# Tuning a minibinder against Hypoxic response protein 1

The target is Hypoxic response protein 1 from Actinomycetes.

Target sequence: MTAPTAEKTARDLMHSGVQCVKSTETVATAAVKMRDLDVGCMPICGPDDKLIGMLTDRDIVTECVAQGKDMTMMQAGDLAHGRPAWVKSTATKDQVLALMSEHQVRRLPVIEDGKLVGMISECDLVRGLEKDDVAKFCNAVYGV

Starting binder: SALERELARLNRQADRIVDRMAKYWHKATYYWRRRKSSKSAKKAKEYRRKAKREARKLVKTFEQFKEVEKKIAEAEAQ

Computed backbone of the complex, before any changes:
Amino acid sequence: MTAPTAEKTARDLMHSGVQCVKSTETVATAAVKMRDLDVGCMPICGPDDKLIGMLTDRDIVTECVAQGKDMTMMQAGDLAHGRPAWVKSTATKDQVLALMSEHQVRRLPVIEDGKLVGMISECDLVRGLEKDDVAKFCNAVYGV
Amino acid sequence: SALERELARLNRQADRIVDRMAKYWHKATYYWRRRKSSKSAKKAKEYRRKAKREARKLVKTFEQFKEVEKKIAEAEAQ
């Protein structure tokens, strides 16, 4: 009996060593981090590297700047969304893609044992594609 | 060195191809979901056509990506 080929998971494809915004950091600090990392969103982290939300540049524009609030006084945690979308470290490529599509996001935090362990992007998924993965996608599209 | 410059060029090329693949994958998935949720037969047919178009682009760019990966591997072996 041969072992089945293991399907790559979010943990296999993710970027580890995640830069996040602490919930107590100001929105101004978050904006600087986004600029310096050239990203439009960042996870918001509480104690023990626990994910408490996601912060986007759109959130800063619509919920801070447009509301006339002071970016240097407002904390990132004040802009935490309700339940952030995230994936288990054991999630498959299909599971990650489905969640990205459902929530209309291109990056998701990866959670293992209640802790943020990484971020996975559409580019990370794409770099992990094999010929069989591409064939499965095309069959799903044509088979409907 | 010349080899280092070529590797940098190939890696930038690979990054651009990955960006296009991600775009096509995202669009194909979006149109496929819109097809499944559409209540109009005309709209469903339109979304199916668009999803197939993006899927063909994905296949083509995947082949390009694998070719660039091969070139990078060959250069690194030197």

Every structure and outcome here is a computed prediction, with no laboratory measurement behind it.

## Trial 1: R33E

Carrying R33E, the binder is predicted to attach less firmly than the starting design. R33, on the binder's first helix, makes a hydrogen bond to the target's S101. Glutamate finds no lasting partner, and the binder's W25 also loses contact with target V126. The shorter side chain may simply fall short, and a negative charge is probably unwelcome near the target's E102. We keep the arginine.

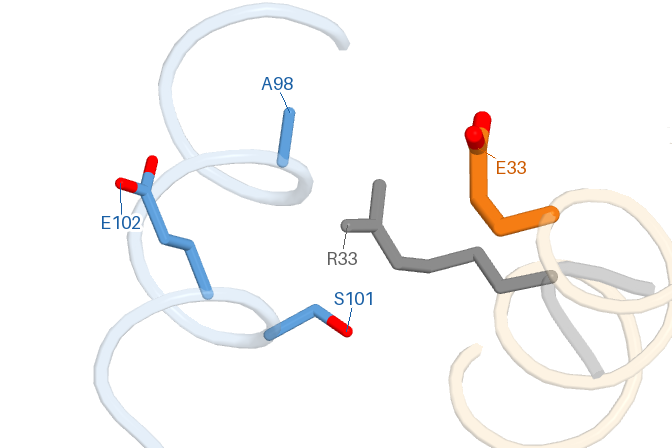
R33E near target A98, S101 and E102, with the old side chain in gray, the new one in orange and target residues in blue. Only one of the repeated predictions is pictured each time, with dashes for its possible hydrogen bonds; some don't hold up in repeat predictions, and the text doesn't count them.

## Trial 2: W32N

For W32N, the computed verdict is a gain over the starting design. The tryptophan, on helix 1, rests against the target's V141, and the much smaller asparagine does too, so the contacts don't explain the improvement. Possibly a large hydrophobic ring is awkward to accommodate here, while a polar group is comfortable partly in water. W32N is carried forward, giving us the best design so far.

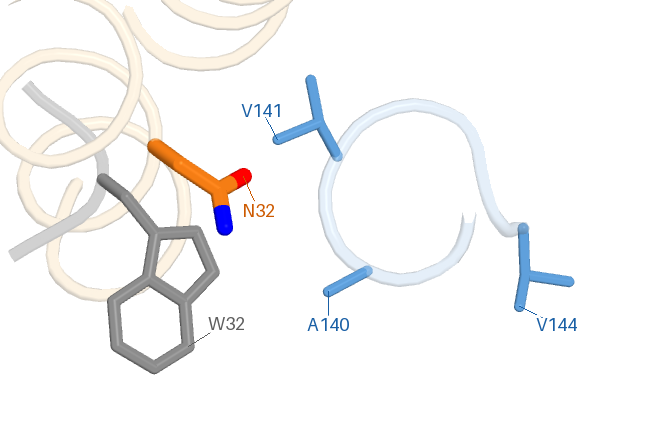
W32N beside target A140, V141 and V144.

## Trial 3: F62V

The predicted interface with F62V is far worse than that of the best design so far. F62 projects from helix 2 and lies against the target's L129, E130, K131 and V134, where a loop runs into a helix. With valine, the binder can no longer be placed on the target with any confidence. I suspect that a short, branched side chain cannot cover the surface that a flat ring spans, which would make this position an anchor. Phenylalanine stays.

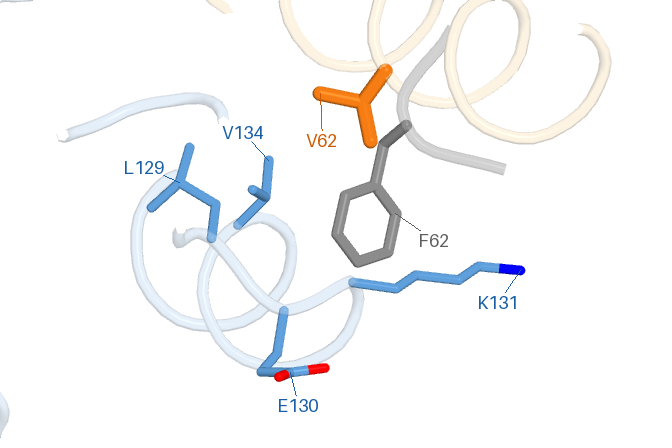
F62V with target L129, E130, K131 and V134.

## Trial 4: W25D

The W25D variant is expected to be much less able to bind, and we discard it. W25, in the middle of helix 1, sits in a hydrophobic patch formed by the target's L97, L125, V126 and F137. The aspartate version yields no reliable model of the complex. The likely cost is twofold: a large nonpolar surface disappears, and a carboxylate would have to give up its water among side chains that offer nothing in return.

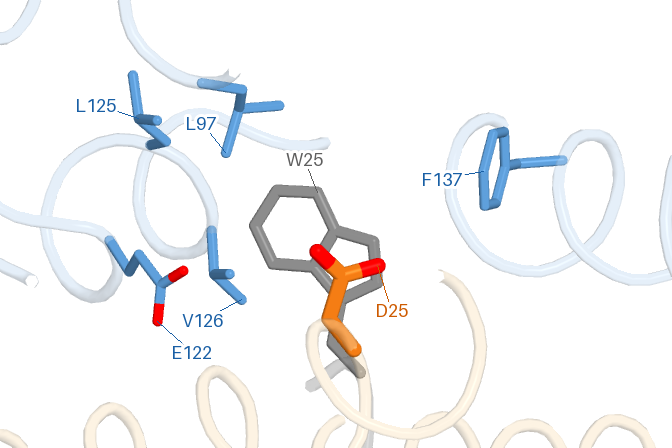
W25D among target L97, E122, L125, V126 and F137.

## Trial 5: R56M

Predicted binding after R56M is essentially unchanged. The arginine, on helix 2, only grazes the target's Y142, and methionine does the same. With so little contact, the choice between a charged and a hydrophobic side chain apparently matters little, and the mutation is not kept.

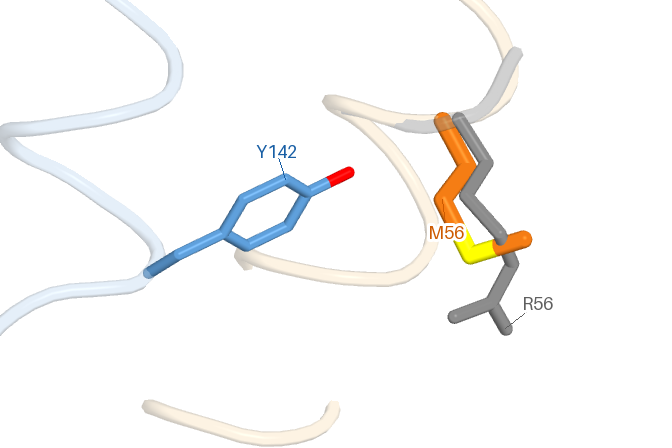
R56M near target Y142.

## Trial 6: W25I

Carrying W25I, the binder should attach about as firmly as the best design so far, according to the prediction. Of tryptophan's partners on the target, isoleucine keeps F137 and gives up L97, L125 and V126. Elsewhere, the binder's V18 picks up target V126 and its L58 picks up target V134, which may make up the difference. Set beside aspartate, this suggests that being hydrophobic matters more at position 25 than being large. W25 stays for this round.

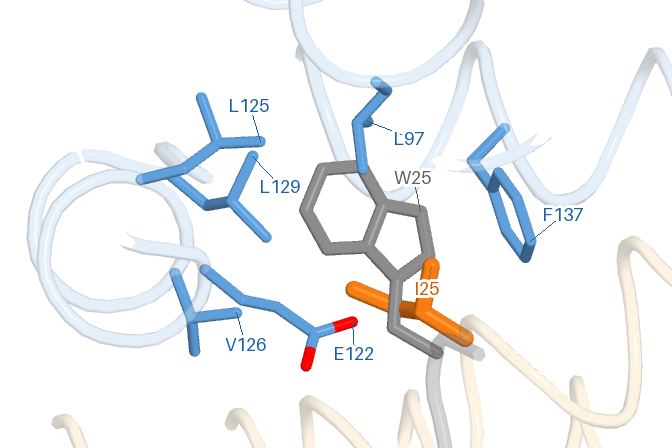
W25I among target L97, E122, L125, V126, L129 and F137.

## Trial 7: R35F

For R35F, the computed verdict is neutral. R35, on helix 1, just brushes the target's A140, and phenylalanine makes no consistent contact at all. An aromatic ring presumably needs a surface to lie against before it can contribute, and it finds none here. We leave R35 alone.

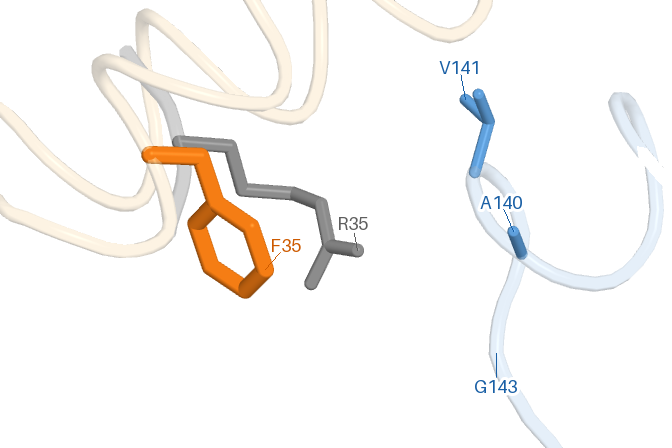
R35F near target A140, V141 and G143.

## Trial 8: L58M

The modelled interface with L58M is about as good as that of the best design so far. Leucine, on helix 2, leans on the target's F137, and methionine preserves that contact. Both are medium-sized hydrophobic side chains, and the target's ring seems content with either. Leucine is retained.

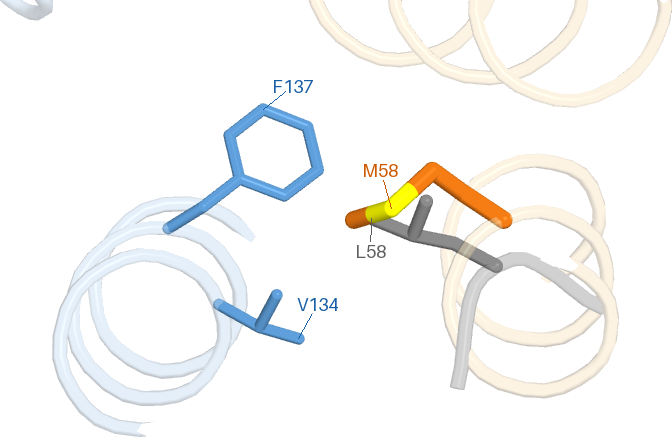
L58M beside target V134 and F137.

## Trial 9: D19N

The D19N variant is predicted to be just about as able to bind. Aspartate and asparagine each make only glancing contact from helix 1 with the target's C123, so the charge appears dispensable. The binder's H26 gains contact with target R106, without any evident benefit. The mutation is not carried forward.

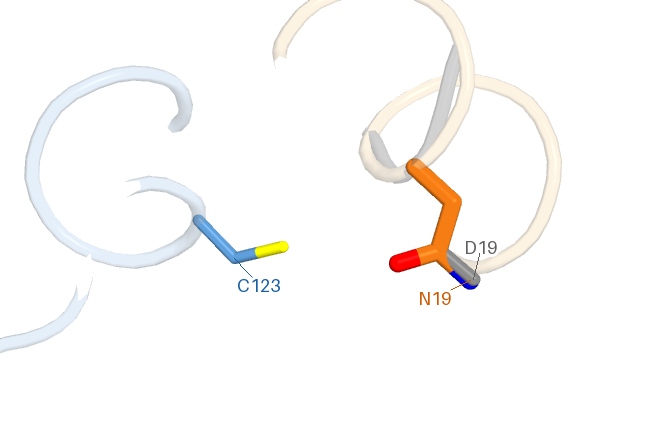
D19N near target C123.

## Trial 10: W25F

Predicted binding after W25F is improved. Phenylalanine meets the same target residues as tryptophan, L97, L125, V126 and F137, and next door the binder's H26 gains contact with target R106. That extra contact also appeared with D19N, to no advantage, so it is unlikely to be the whole explanation. My reading is that a single ring fits the patch more comfortably than the bulkier indole, while reaching parts of it that isoleucine misses. W25F joins W32N in the best design so far.

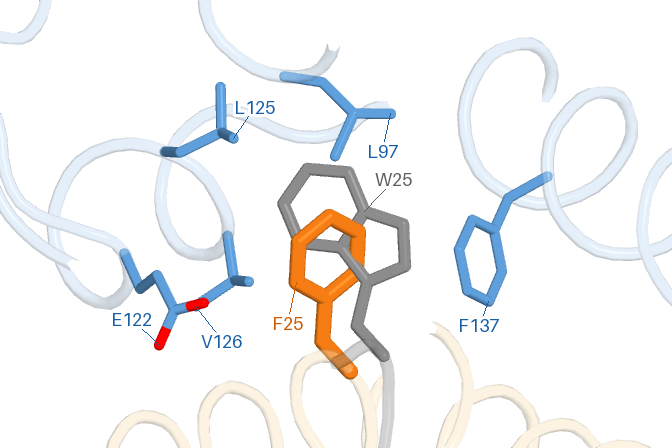
W25F among target L97, E122, L125, V126 and F137.

## Trial 11: H26Y

Carrying H26Y, the binder is expected to attach less firmly. In the best design so far, H26 on helix 1 lies against the target's R106 and E122 and forms hydrogen bonds with both. Tyrosine still touches E122 but loses R106 and both bonds. Histidine can donate a hydrogen bond at one ring nitrogen and accept one at the other, which suits a spot between an acid and a base. Tyrosine's hydroxyl probably lands too far out to substitute, and we reject it.

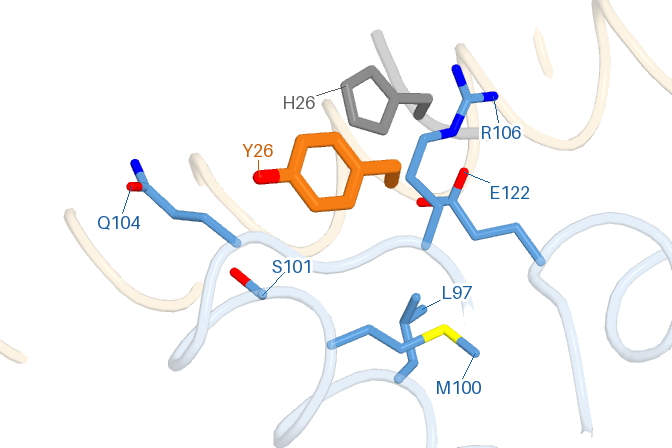
H26Y with target L97, M100, S101, Q104, R106 and E122.

## Trial 12: H26Q

For H26Q, the computed verdict is a loss. Glutamine keeps a hydrogen bond to the target's E122, but loses R106 and the close packing that histidine provided. The binder's A22 and A55 also slip away from target C123 and Y142, respectively. An amide can both donate and accept, so that ability alone seems insufficient. Since both replacements let go of R106, I infer that histidine's compact, rigid ring is what lets it engage both partners. H26 stays.

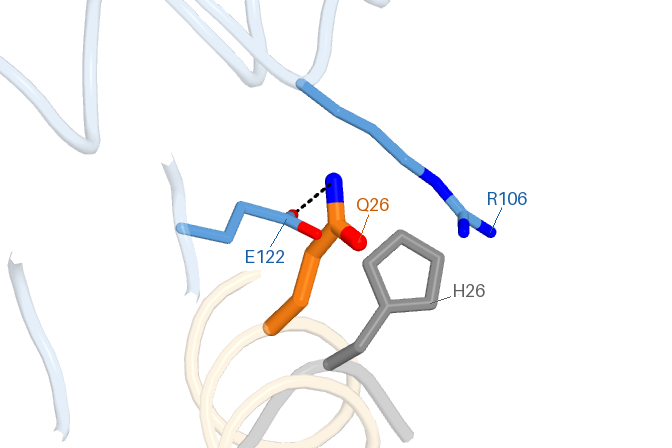
H26Q beside target R106 and E122.

## Trial 13: F62H

The predicted interface with F62H is better than that of the best design so far. Histidine keeps phenylalanine's contacts with the target's L129, E130, K131 and V134, and adds a hydrogen bond to the backbone of L129. Elsewhere, the binder's F25 now reaches target M100 and its V59 reaches target V134. Taken with the valine result, this suggests that the site wants a flat ring, preferably one with a polar atom for the loop's backbone. We carry F62H forward with W25F/W32N.

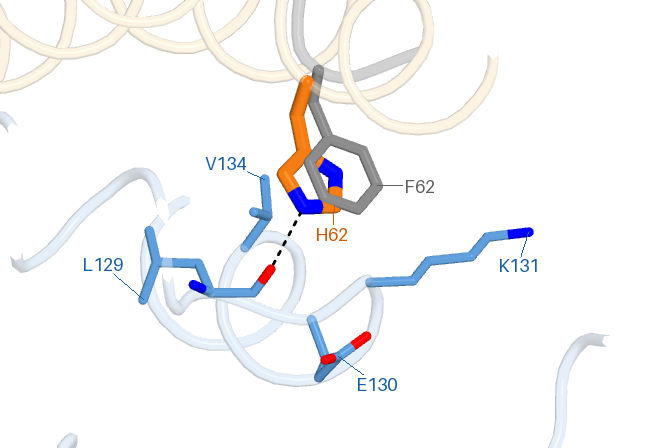
F62H with target L129, E130, K131 and V134.

## Trial 14: F25W

The F25W variant is predicted to be far less able to bind than the best design so far. Phenylalanine now touches the target's L97, M100, E122, L125, V126 and F137. Restoring tryptophan gains L129 but gives up M100, E122 and L125, and the binder's T29 loses target F137.

The penalty is larger than the earlier gain from W25F would lead us to expect. The background now includes H62, so perhaps the binder has settled into a position that leaves less room for the indole. The size of a mutation's effect can depend on the rest of the sequence. We keep F25.

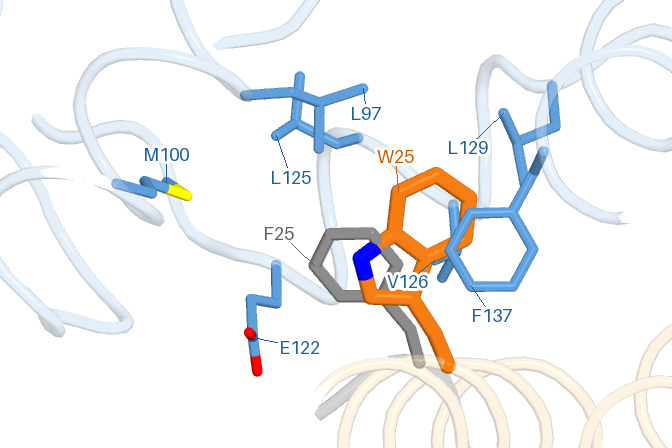
F25W among target L97, M100, E122, L125, V126, L129 and F137.

## Trial 15: K52Y

Predicted binding after K52Y is much the same. The lysine, on helix 2, lies along the target's Y142. Tyrosine keeps that contact and adds C138, while the binder's A55 gains target F137 and C138, and its V59 gains C138. The contacts would suggest an improvement and don't explain its absence; extra touching near the target's C-terminus may simply be worth little. K52 remains.

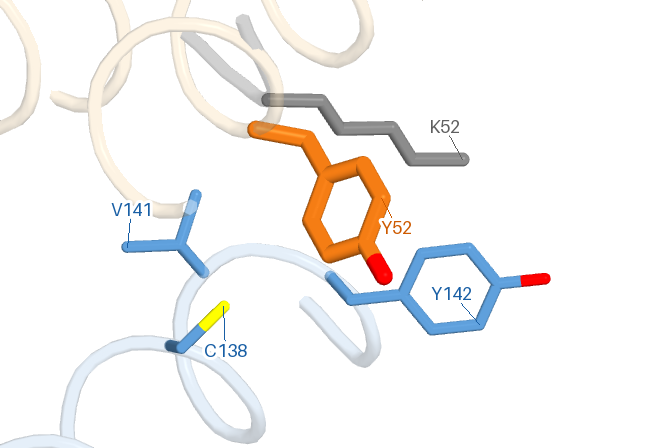
K52Y beside target C138, V141 and Y142.

## Trial 16: R48W

Carrying R48W, the binder is expected to attach with roughly equal firmness. R48, on helix 2, only skims the target's Y142 and G143. Tryptophan settles against Y142 and makes a hydrogen bond to the backbone of V141. As with K52Y, a plausible new interaction at this end of the target brings no predicted benefit, perhaps because chain ends tend to be mobile. The mutation is not kept.

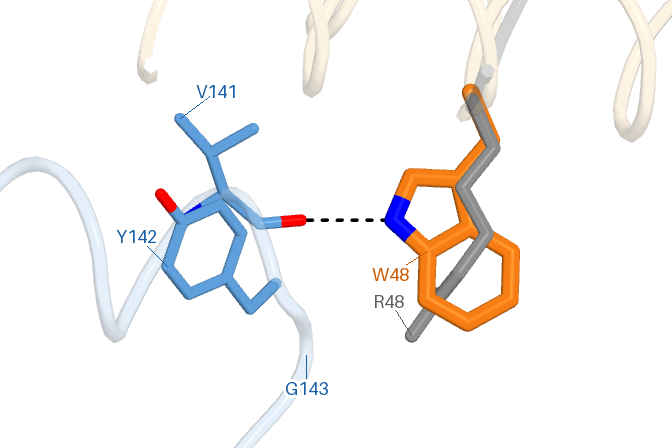
R48W near target V141, Y142 and G143.

## Trial 17: R33I

For R33I, the computed verdict is a loss. In the best design so far, R33 rests against the target's Q104. Isoleucine touches S101 instead, and the binder's F25 loses target M100. Because an acidic and a neutral replacement both do worse, charge repulsion cannot be the only issue. Arginine's long reach and positively charged, hydrogen-bonding tip probably suit this polar stretch of the target, and it stays.

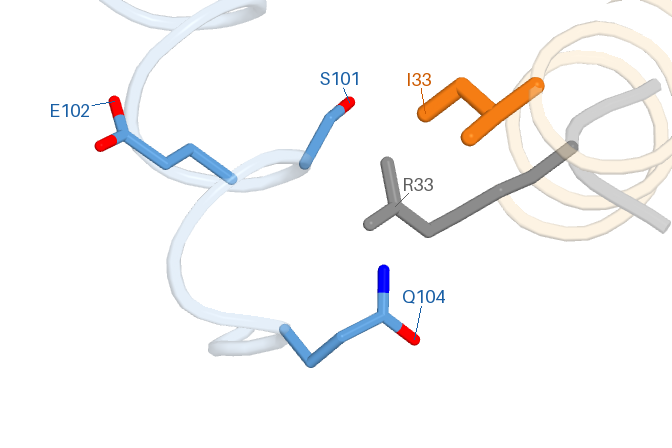
R33I near target S101, E102 and Q104.

## Trial 18: N32R

The modelled interface with N32R is on a par with that of the best design so far. By now N32 makes only faint contact with the target's A140 and V141. Arginine lies more fully against both, but the binder's F25 loses target M100 and its V59 loses target V134, so the changes may cancel. The position seems to accept a polar side chain, short or long. We keep asparagine.

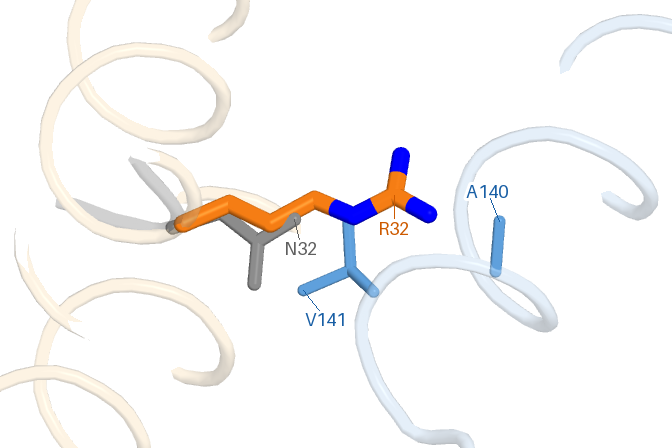
N32R beside target A140 and V141.

## The final design

The overall best design carries W25F/W32N/F62H. It is predicted to bind far better than the starting design, and its interface is modelled with confidence.

Final binder: SALERELARLNRQADRIVDRMAKYFHKATYYNRRRKSSKSAKKAKEYRRKAKREARKLVKTHEQFKEVEKKIAEAEAQ

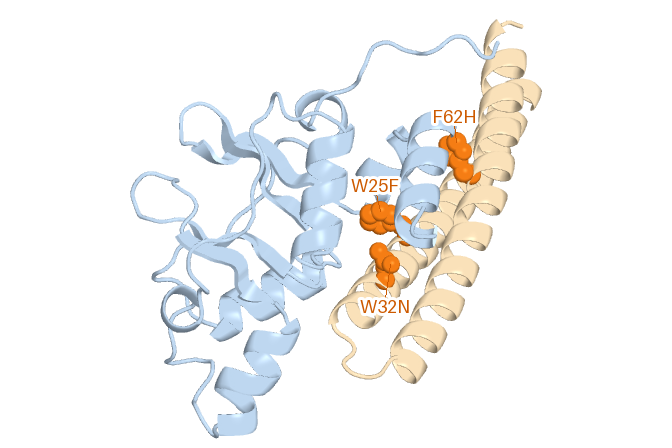
The final complex, with the target in pale blue, the binder in pale orange and the side chains that differ from the start as orange spheres.

## What this target wants from a binder

The predictions favor a hydrophobic side chain at binder position 25, facing the target's L97, M100, L125, V126 and F137. Phenylalanine does best of those tried. Isoleucine matches tryptophan in an early background, tryptophan is very costly once H62 is present, and aspartate should be avoided.

They also favor histidine at two binder positions. At 62, its ring covers the target's L129, E130, K131 and V134 and bonds to the L129 backbone; phenylalanine is serviceable, but valine is very poor. At 26, it bridges target R106 and E122, which neither tyrosine nor glutamine manages. Further along helix 1, the predictions prefer arginine to glutamate or isoleucine at 33, and a polar residue to tryptophan at 32. Position 58, against target F137, accepts leucine or methionine.

In the final model, the binder's V18, M21, A22, A28, T29, V59 and F65 supply further packing, and its D15 and K66 form salt bridges with target R127 and E130, respectively. None of these was mutated, so their importance is untested. The changes tried at binder positions 19, 35, 48, 52 and 56 make little predicted difference, even when they add contacts. The predictions favor a good fit at the central hydrophobic patch and the two histidine sites over extra bulk around the rim.